User: How can a nanobody grip a helical surface where hydrophobic side chains sit among charged ones? The target is an HPt domain-containing protein from Pseudoalteromonas.

Target: MNTQPDELKTLNRSTIIDLVGDEPDKIKKFHSEFLAQAASVLKTIVKSFNINDFGELKSQAHFLKTSARAVGAERSAYFLETIEHYSLAKNKAAIKQVIIKLNSEFIAIKKELTNGE

Starting nanobody: QVQLVESGGGLVQAGGSLRLSCAASGSTSGILVMGWYRQAPGKQRELVAAIFTNGLILYGDFVKGRFTISRGNAKNTVYLQMNSLSVEDTAVYYCAAQVYDPSGRVKMYWGQGTQVTVSS

The two are predicted to dock like this:
């Protein structure tokens, strides 16, 4: 991969504006629903990681990646795609490192939404 | 490129129902979201309903349970079932698709629109 994760945006605002319009209330609703889904999926990813269910890991990462791309969470989508690749390779150590980075990225998204009040 | 073709609009009495259809063709593998937007005269275009390829669904607040978006079989077709229509629902309804391409760009594609007119 030529793209570096530090070159990707935590949230690309033009993406969500194109989807729901430049309406703060609708943007807040969309982002809140994404973060709730992200929290639920992360719990399932960690559970699947702990029991070596690489199929479920891949499936959950793929599921959330679609939503991340749609809302403009570019770095989140990159880490989720990386989890998919390492799940196929059953590389548990690499998956653990990326889960840590993914969790940090969700915290960064939450921070951006709180600061944009 | 993605092409979108809407159908199902028309004239309907208040309290009535309509079903809109949209078929996507072309480079459809990158579709993230398909949905319906509407624009009434003098107003901005607004989201009516969106369905994500992962199954998540969003509705505009004004829908209040009256409309249902659904996806057809493997033809990249979406439907909008519109019930309990009122005069305020009169607008041009547009199908749209949000598409992710391999370069990492996300872009919106739009249909030509179909007129929905609700008479009292």
């Amino acid at each position: 991969m030529n793209t570096q994760p530090d070159e990707l945006k935590t949230l690309n605002r033009s993406t969500i504006i194109d989807l729901v319009g430049d309406e703060p209330d609708k943007i807040k609703k969309f982002h809140s629903e994404f973060l709730a889904q992200a929290a639920s999926v992360l719990k399932t990813i960690v559970k699947s990681f702990n029991i070596n269910d690489f199929g479920e890991l891949k499936s959950q990462a793929h599921f959330l990646k679609t939503s991340a791309r749609a809302v403009g969470a570019e770095r989140s989508a990159y880490f989720l795609e990386t989890i998919e690749h390492y799940s196929l390779a059953k590389n548990k150590a690499a998956i653990k490192q990326v889960i840590i980075k993914l969790n940090s990225e969700f915290i960064a998204i939450k921070k951006e939404l709180t600061n944009g009040e | 490129q993605v092409q979108l073709v809407e159908s199902g609009g028309g004239l309907v009495q208040a309290g009535g129902s309509l079903r809109l259809s949209c078929a996507a063709s072309g480079s459809t593998s990158g579709i993230l979201v398909m949905g319906w937007y509407r624009q009434a005269p003098g107003k901005q275009r607004e989201l009516v309903a969106a369905i994500f390829t992962n199954g998540l669904i969003l509705y505009g607040d004004f829908v209040k349970g009256r409309f249902t978006i659904s996806r057809g079989n493997a033809k990249n077709t979406v439907y909008l079932q519109m019930n309990s229509l009122s005069v305020e629902d009169t607008a041009v309804y547009y199908c749209a698709a949000q598409v992710y391409d391999p370069s990492g760009r996300v872009k919106m594609y739009w249909g030509q629109g179909t007129q929905v007119t609700v008479s009292s």

Reply: It has to cover the target's L19, F30, F63 and A70 while accommodating its K29, E33 and R69. All structures and outcomes here are computed predictions, not measurements. Numbering is sequential along each chain, and mutations are always in the binder.

User: What about N to F at position 54 with Q to F at position 98?

Reply: The calculation strongly disfavors this pair. Originally, N54 in CDR2 hydrogen-bonds to the target's S67 and F63 backbone, and Q98 in CDR3 to its A70 backbone. Phenylalanine side chains cannot make these bonds, but the variant has no reliable pose, and neither mutation can be blamed alone.

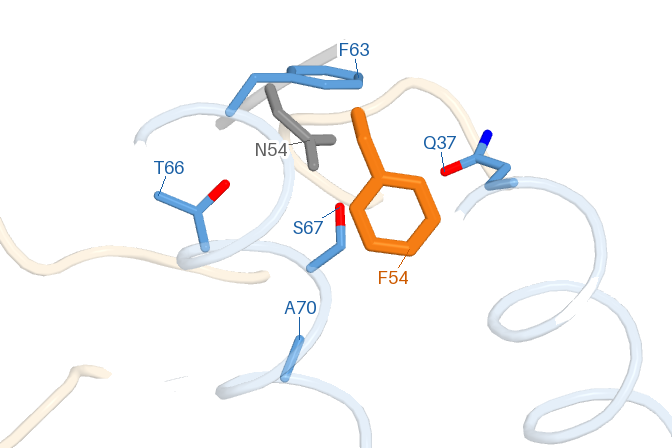
N to F at position 54 near F63 and S67, with the old side chain gray, the new orange and target residues blue. Here and below, any dashes link polar atoms that lie close in one sampled model; a bond that most other predictions lack is treated as absent in the text.

User: And V to Y at position 33?

Reply: Predicted binding is much weaker. V33 in CDR1 rests against target L19. With tyrosine the nanobody cannot be placed confidently, perhaps because the ring lacks room.

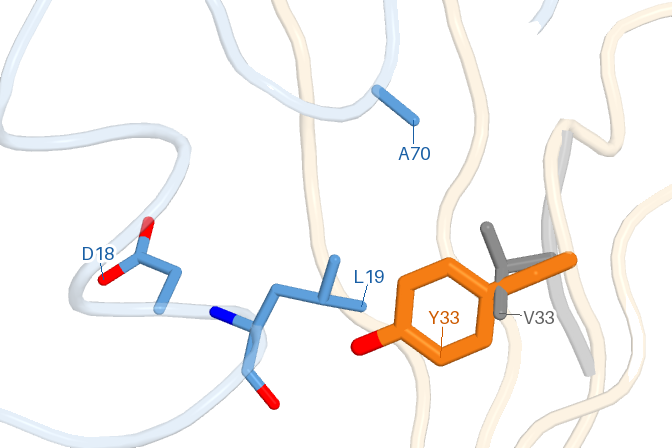
V to Y at position 33, overlaid on the earlier pose near target L19.

User: N to Y at position 54?

Reply: Predicted binding is essentially unchanged, so the start remains the current lead. Tyrosine still touches target F63 and T66, and a hydrogen bond to target H62 may offset the two it loses.

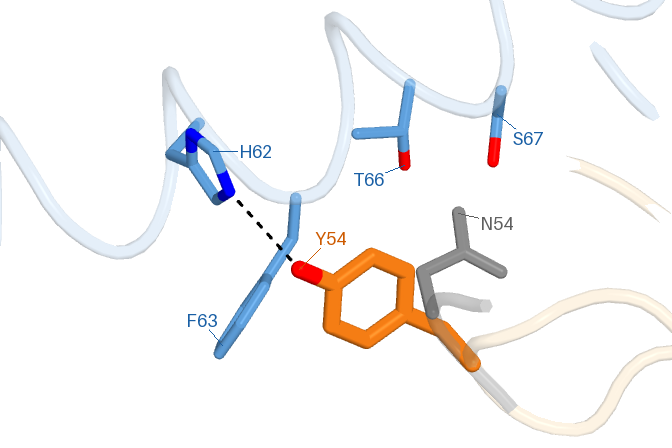
N to Y at position 54, with target H62, F63 and T66.

User: N to V at position 54?

Reply: The calculation is indifferent, and the current lead stays. Valine keeps only the contact with target F63, suggesting that asparagine's hydrogen bonds are replaceable.

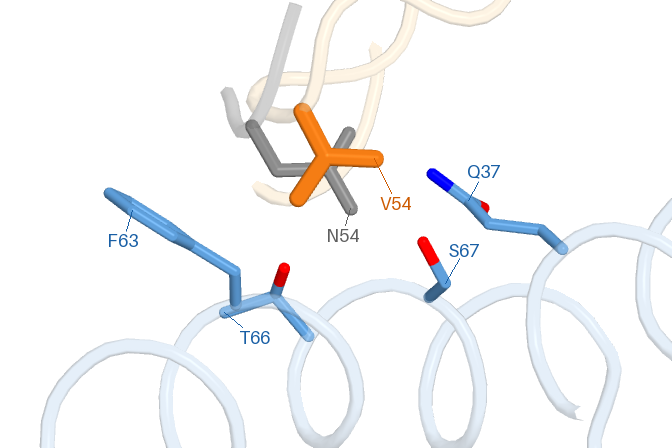
N to V at position 54, beside target F63 and S67.

User: What does Q to R at position 98 do?

Reply: It is heavily disfavored by the calculation. Glutamine fits against target A70 and bonds to its backbone, whereas arginine yields no dependable pose. Its length or charge may be responsible.

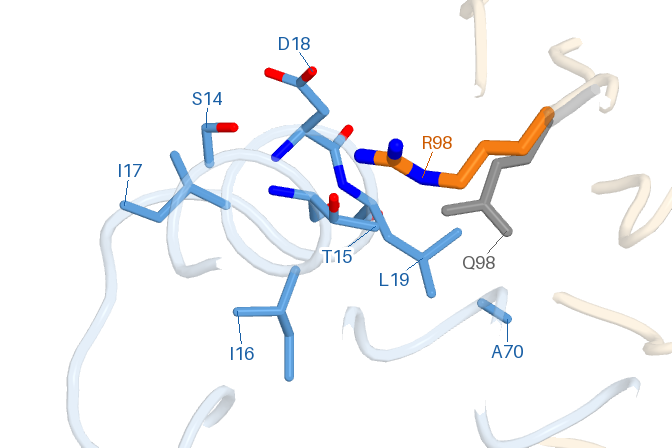
Q to R at position 98, overlaid on the earlier pose near target L19 and A70.

User: I to L at position 31 with L to M at position 58?

Reply: Predicted binding is stronger, making this the current lead. Position 31 in CDR1 makes no lasting target contact either way. In CDR2, M58 keeps leucine's contact with target F30 and, being longer, reaches target E33.

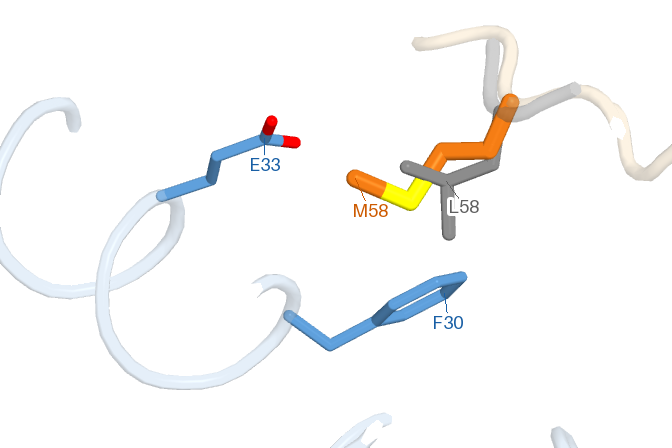
L to M at position 58, with target F30 and E33.

User: Q to L at position 98?

Reply: The calculation disfavors it. Leucine still touches target A70 but loses the hydrogen bond to its backbone, which suggests that glutamine's amide matters.

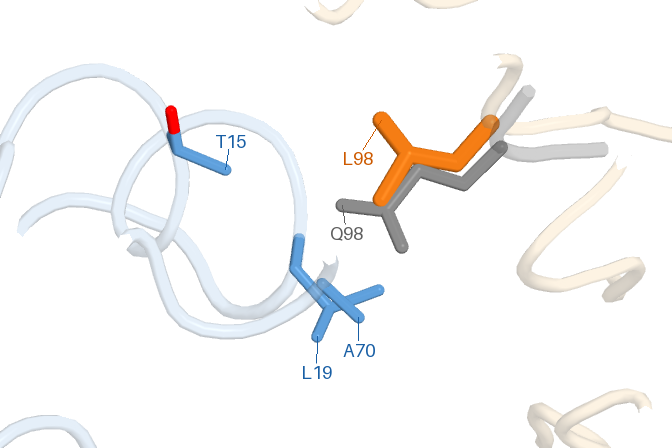
Q to L at position 98, near target L19 and A70.

User: M to L at position 58?

Reply: This reversal weakens predicted binding. Contact with target F30 remains, but that with E33 goes. Since the binder retains L31, the comparison isolates a benefit from methionine.

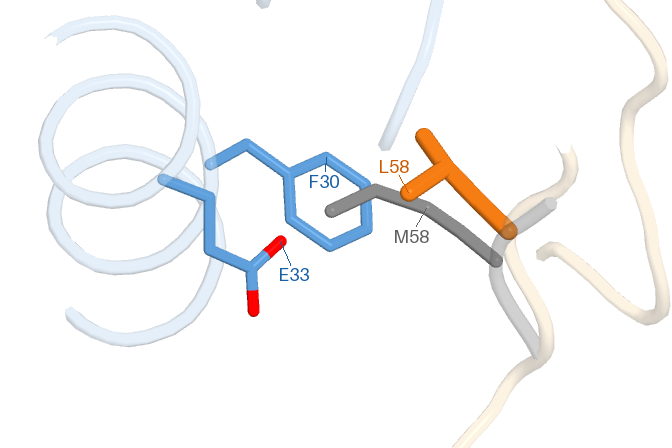
M to L at position 58, beside target F30 and E33.

User: How about Y to F at position 100?

Reply: The variant is favored by the calculation and becomes the current lead. This CDR3 ring still lies against target R69, though its hydrogen bond to that residue disappears. The contacts don't explain the gain; possibly the hydroxyl costs more to strip of water than its bond repays.

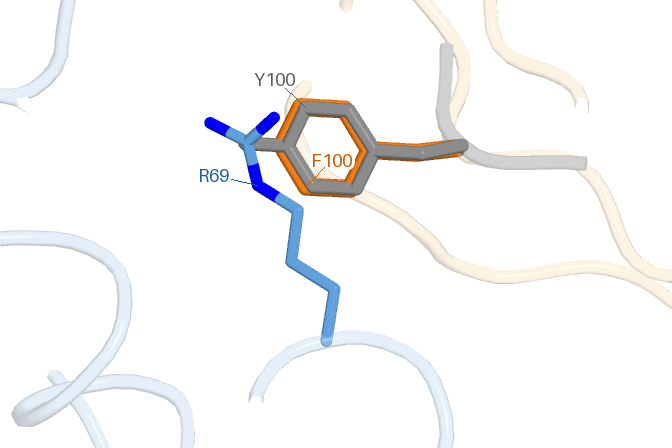
Y to F at position 100, with target R69.

User: N to Q at position 54?

Reply: Predicted binding is weaker. Glutamine keeps the bond to target S67 but loses the F63 backbone bond and the T66 contact. Binder L56 also leaves F63, so the longer amide may displace the loop.

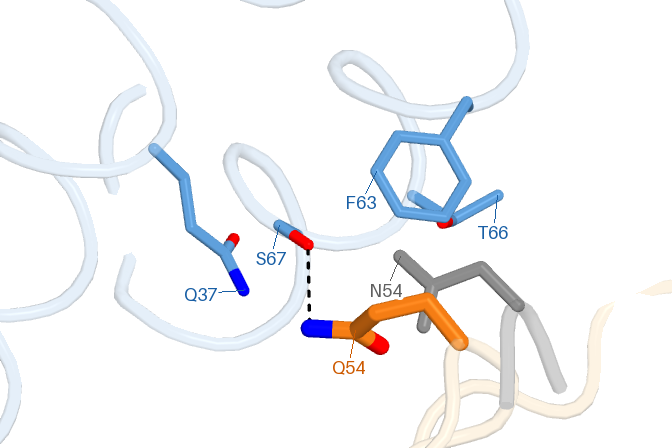
N to Q at position 54, near target F63, T66 and S67.

User: L to E at position 32 with L to H at position 56?

Reply: Modelled binding is far weaker, with no trustworthy pose. In the current lead, L32 in CDR1 touches target T66, R69 and A70, while L56 in CDR2 meets target F63. Polar replacements probably spoil this packing, though their effects cannot be separated.

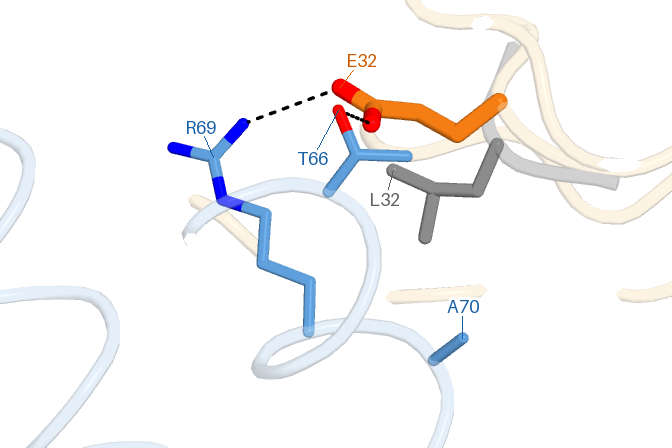
L to E at position 32, with target T66, R69 and A70.

User: M to F at position 58?

Reply: The calculation favors it, and it is carried forward. In the current lead's model, methionine touches only target F30; phenylalanine reaches E33 too. A broad, rigid ring plausibly covers this patch more steadily.

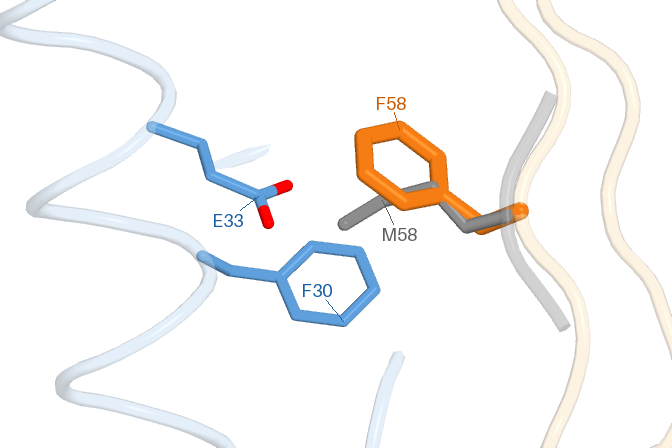
M to F at position 58, near target F30 and E33.

User: On this background, N to Q at position 54?

Reply: Again, predicted binding weakens. Glutamine touches target F63 but loses T66 and both hydrogen bonds, and binder L56 once more parts from F63. The shorter amide seems to fit better.

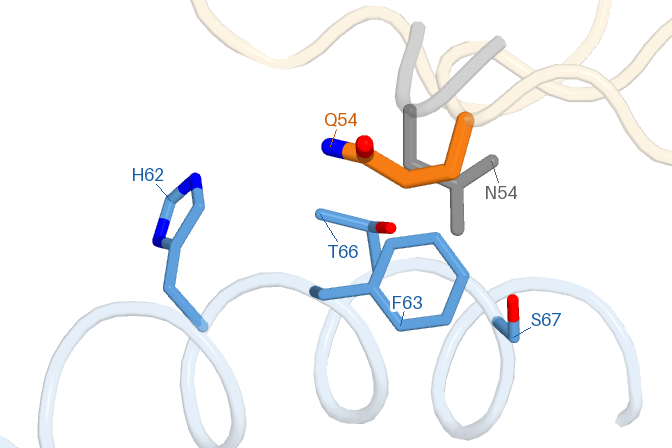
N to Q at position 54, beside target H62, F63 and S67.

User: And V to Y at position 33 here?

Reply: It remains strongly disfavored by the calculation. Valine's contact with target L19 gives way to an uncertain pose, consistent with a space too tight for tyrosine.

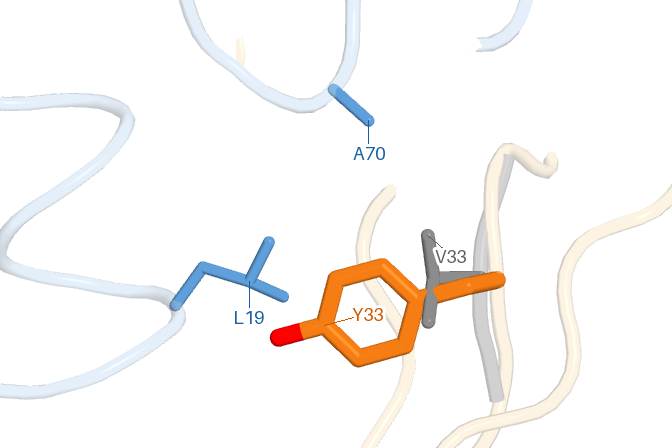
V to Y at position 33, overlaid on the earlier pose near target L19 and A70.

User: L to V at position 56?

Reply: Stronger predicted binding makes this variant the current lead. Valine keeps the contact with target F63, and binder F52 gains one with target F30. The smaller side chain may let CDR2 settle more closely.

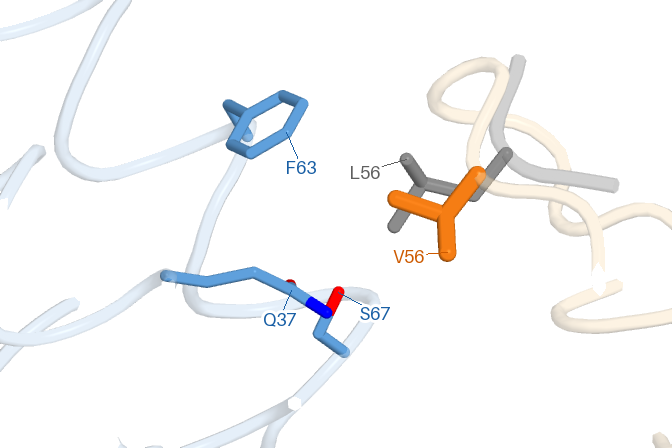
L to V at position 56, with target Q37, F63 and S67.

User: F to R at position 100?

Reply: Predicted binding becomes much weaker. Arginine still touches target R69, but puts a positive charge beside it in place of a neutral ring. Repulsion is the likely cause.

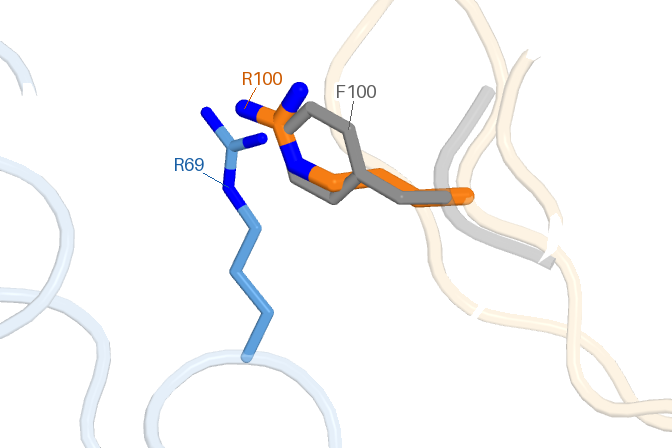
F to R at position 100, beside target R69.

User: F to L at both positions 52 and 58?

Reply: The pair is disfavored by the calculation. In CDR2, L52 keeps target S67 and A70 but loses F30, while L58 keeps target F30 but loses E33. Leucines probably cover too little surface, though this variant cannot apportion the loss.

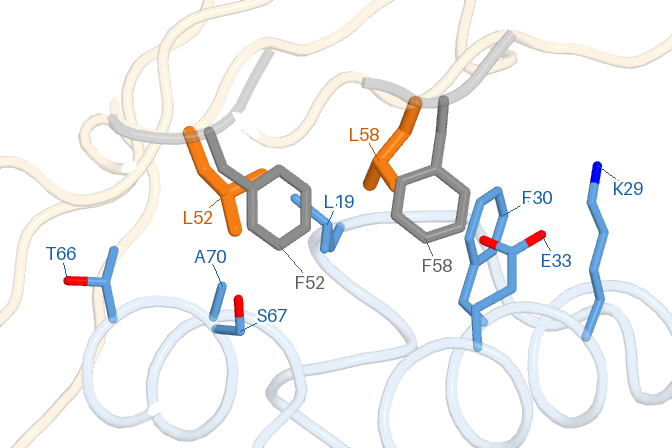
F to L at positions 52 and 58, with target F30, E33, S67 and A70.

User: F to L at position 58 alone?

Reply: That also gives weaker predicted binding. Position 58 loses target E33, binder L47 and F52 lose target F30, and binder M108 loses target L19. The ring appears to support packing beyond its own contacts.

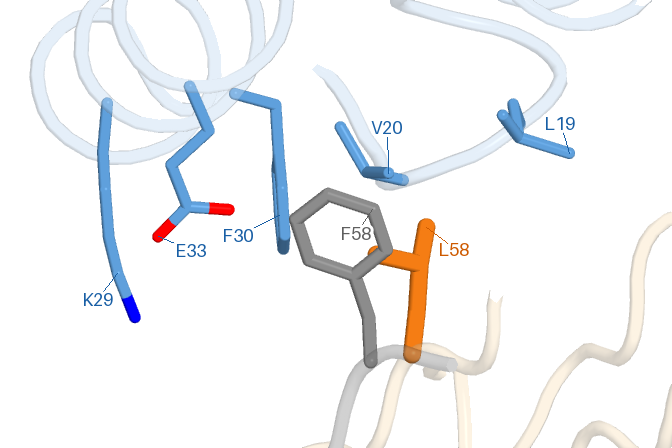
F to L at position 58, near target L19, F30 and E33.

User: Which design comes out best, and what does this target want?

Reply: The current lead, with L31, V56, F58 and F100, has far stronger predicted binding than the start and a confidently modelled interface.

Its sequence: QVQLVESGGGLVQAGGSLRLSCAASGSTSGLLVMGWYRQAPGKQRELVAAIFTNGVIFYGDFVKGRFTISRGNAKNTVYLQMNSLSVEDTAVYYCAAQVFDPSGRVKMYWGQGTQVTVSS

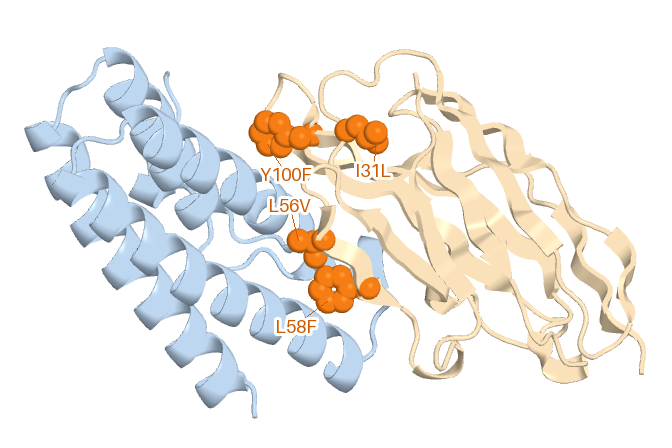
The final complex, with the target pale blue, the binder pale orange and side chains that differ from the start as orange spheres.

The predictions favor phenylalanine at binder position 58, against target F30 and E33, and at 100, against target R69. Binder F52 spans target F30, S67 and A70, though its contribution is never isolated. Compact valines suit positions 33 and 56, facing target L19 and F63 respectively, and binder L32 adds nonpolar packing.

Among polar contacts, the predictions favor keeping binder Q98 bonded to the target's A70 backbone. Position 54 accepts asparagine and, in the starting background, tyrosine or valine. The binder's Y37, Y59 and D61, all untested, add bonds to the target's L19 backbone or K29.

The calculation argues against tyrosine at 33, glutamine at 54, leucine at 58 or 98, arginine at 98 or 100, and glutamate at 32 combined with histidine at 56.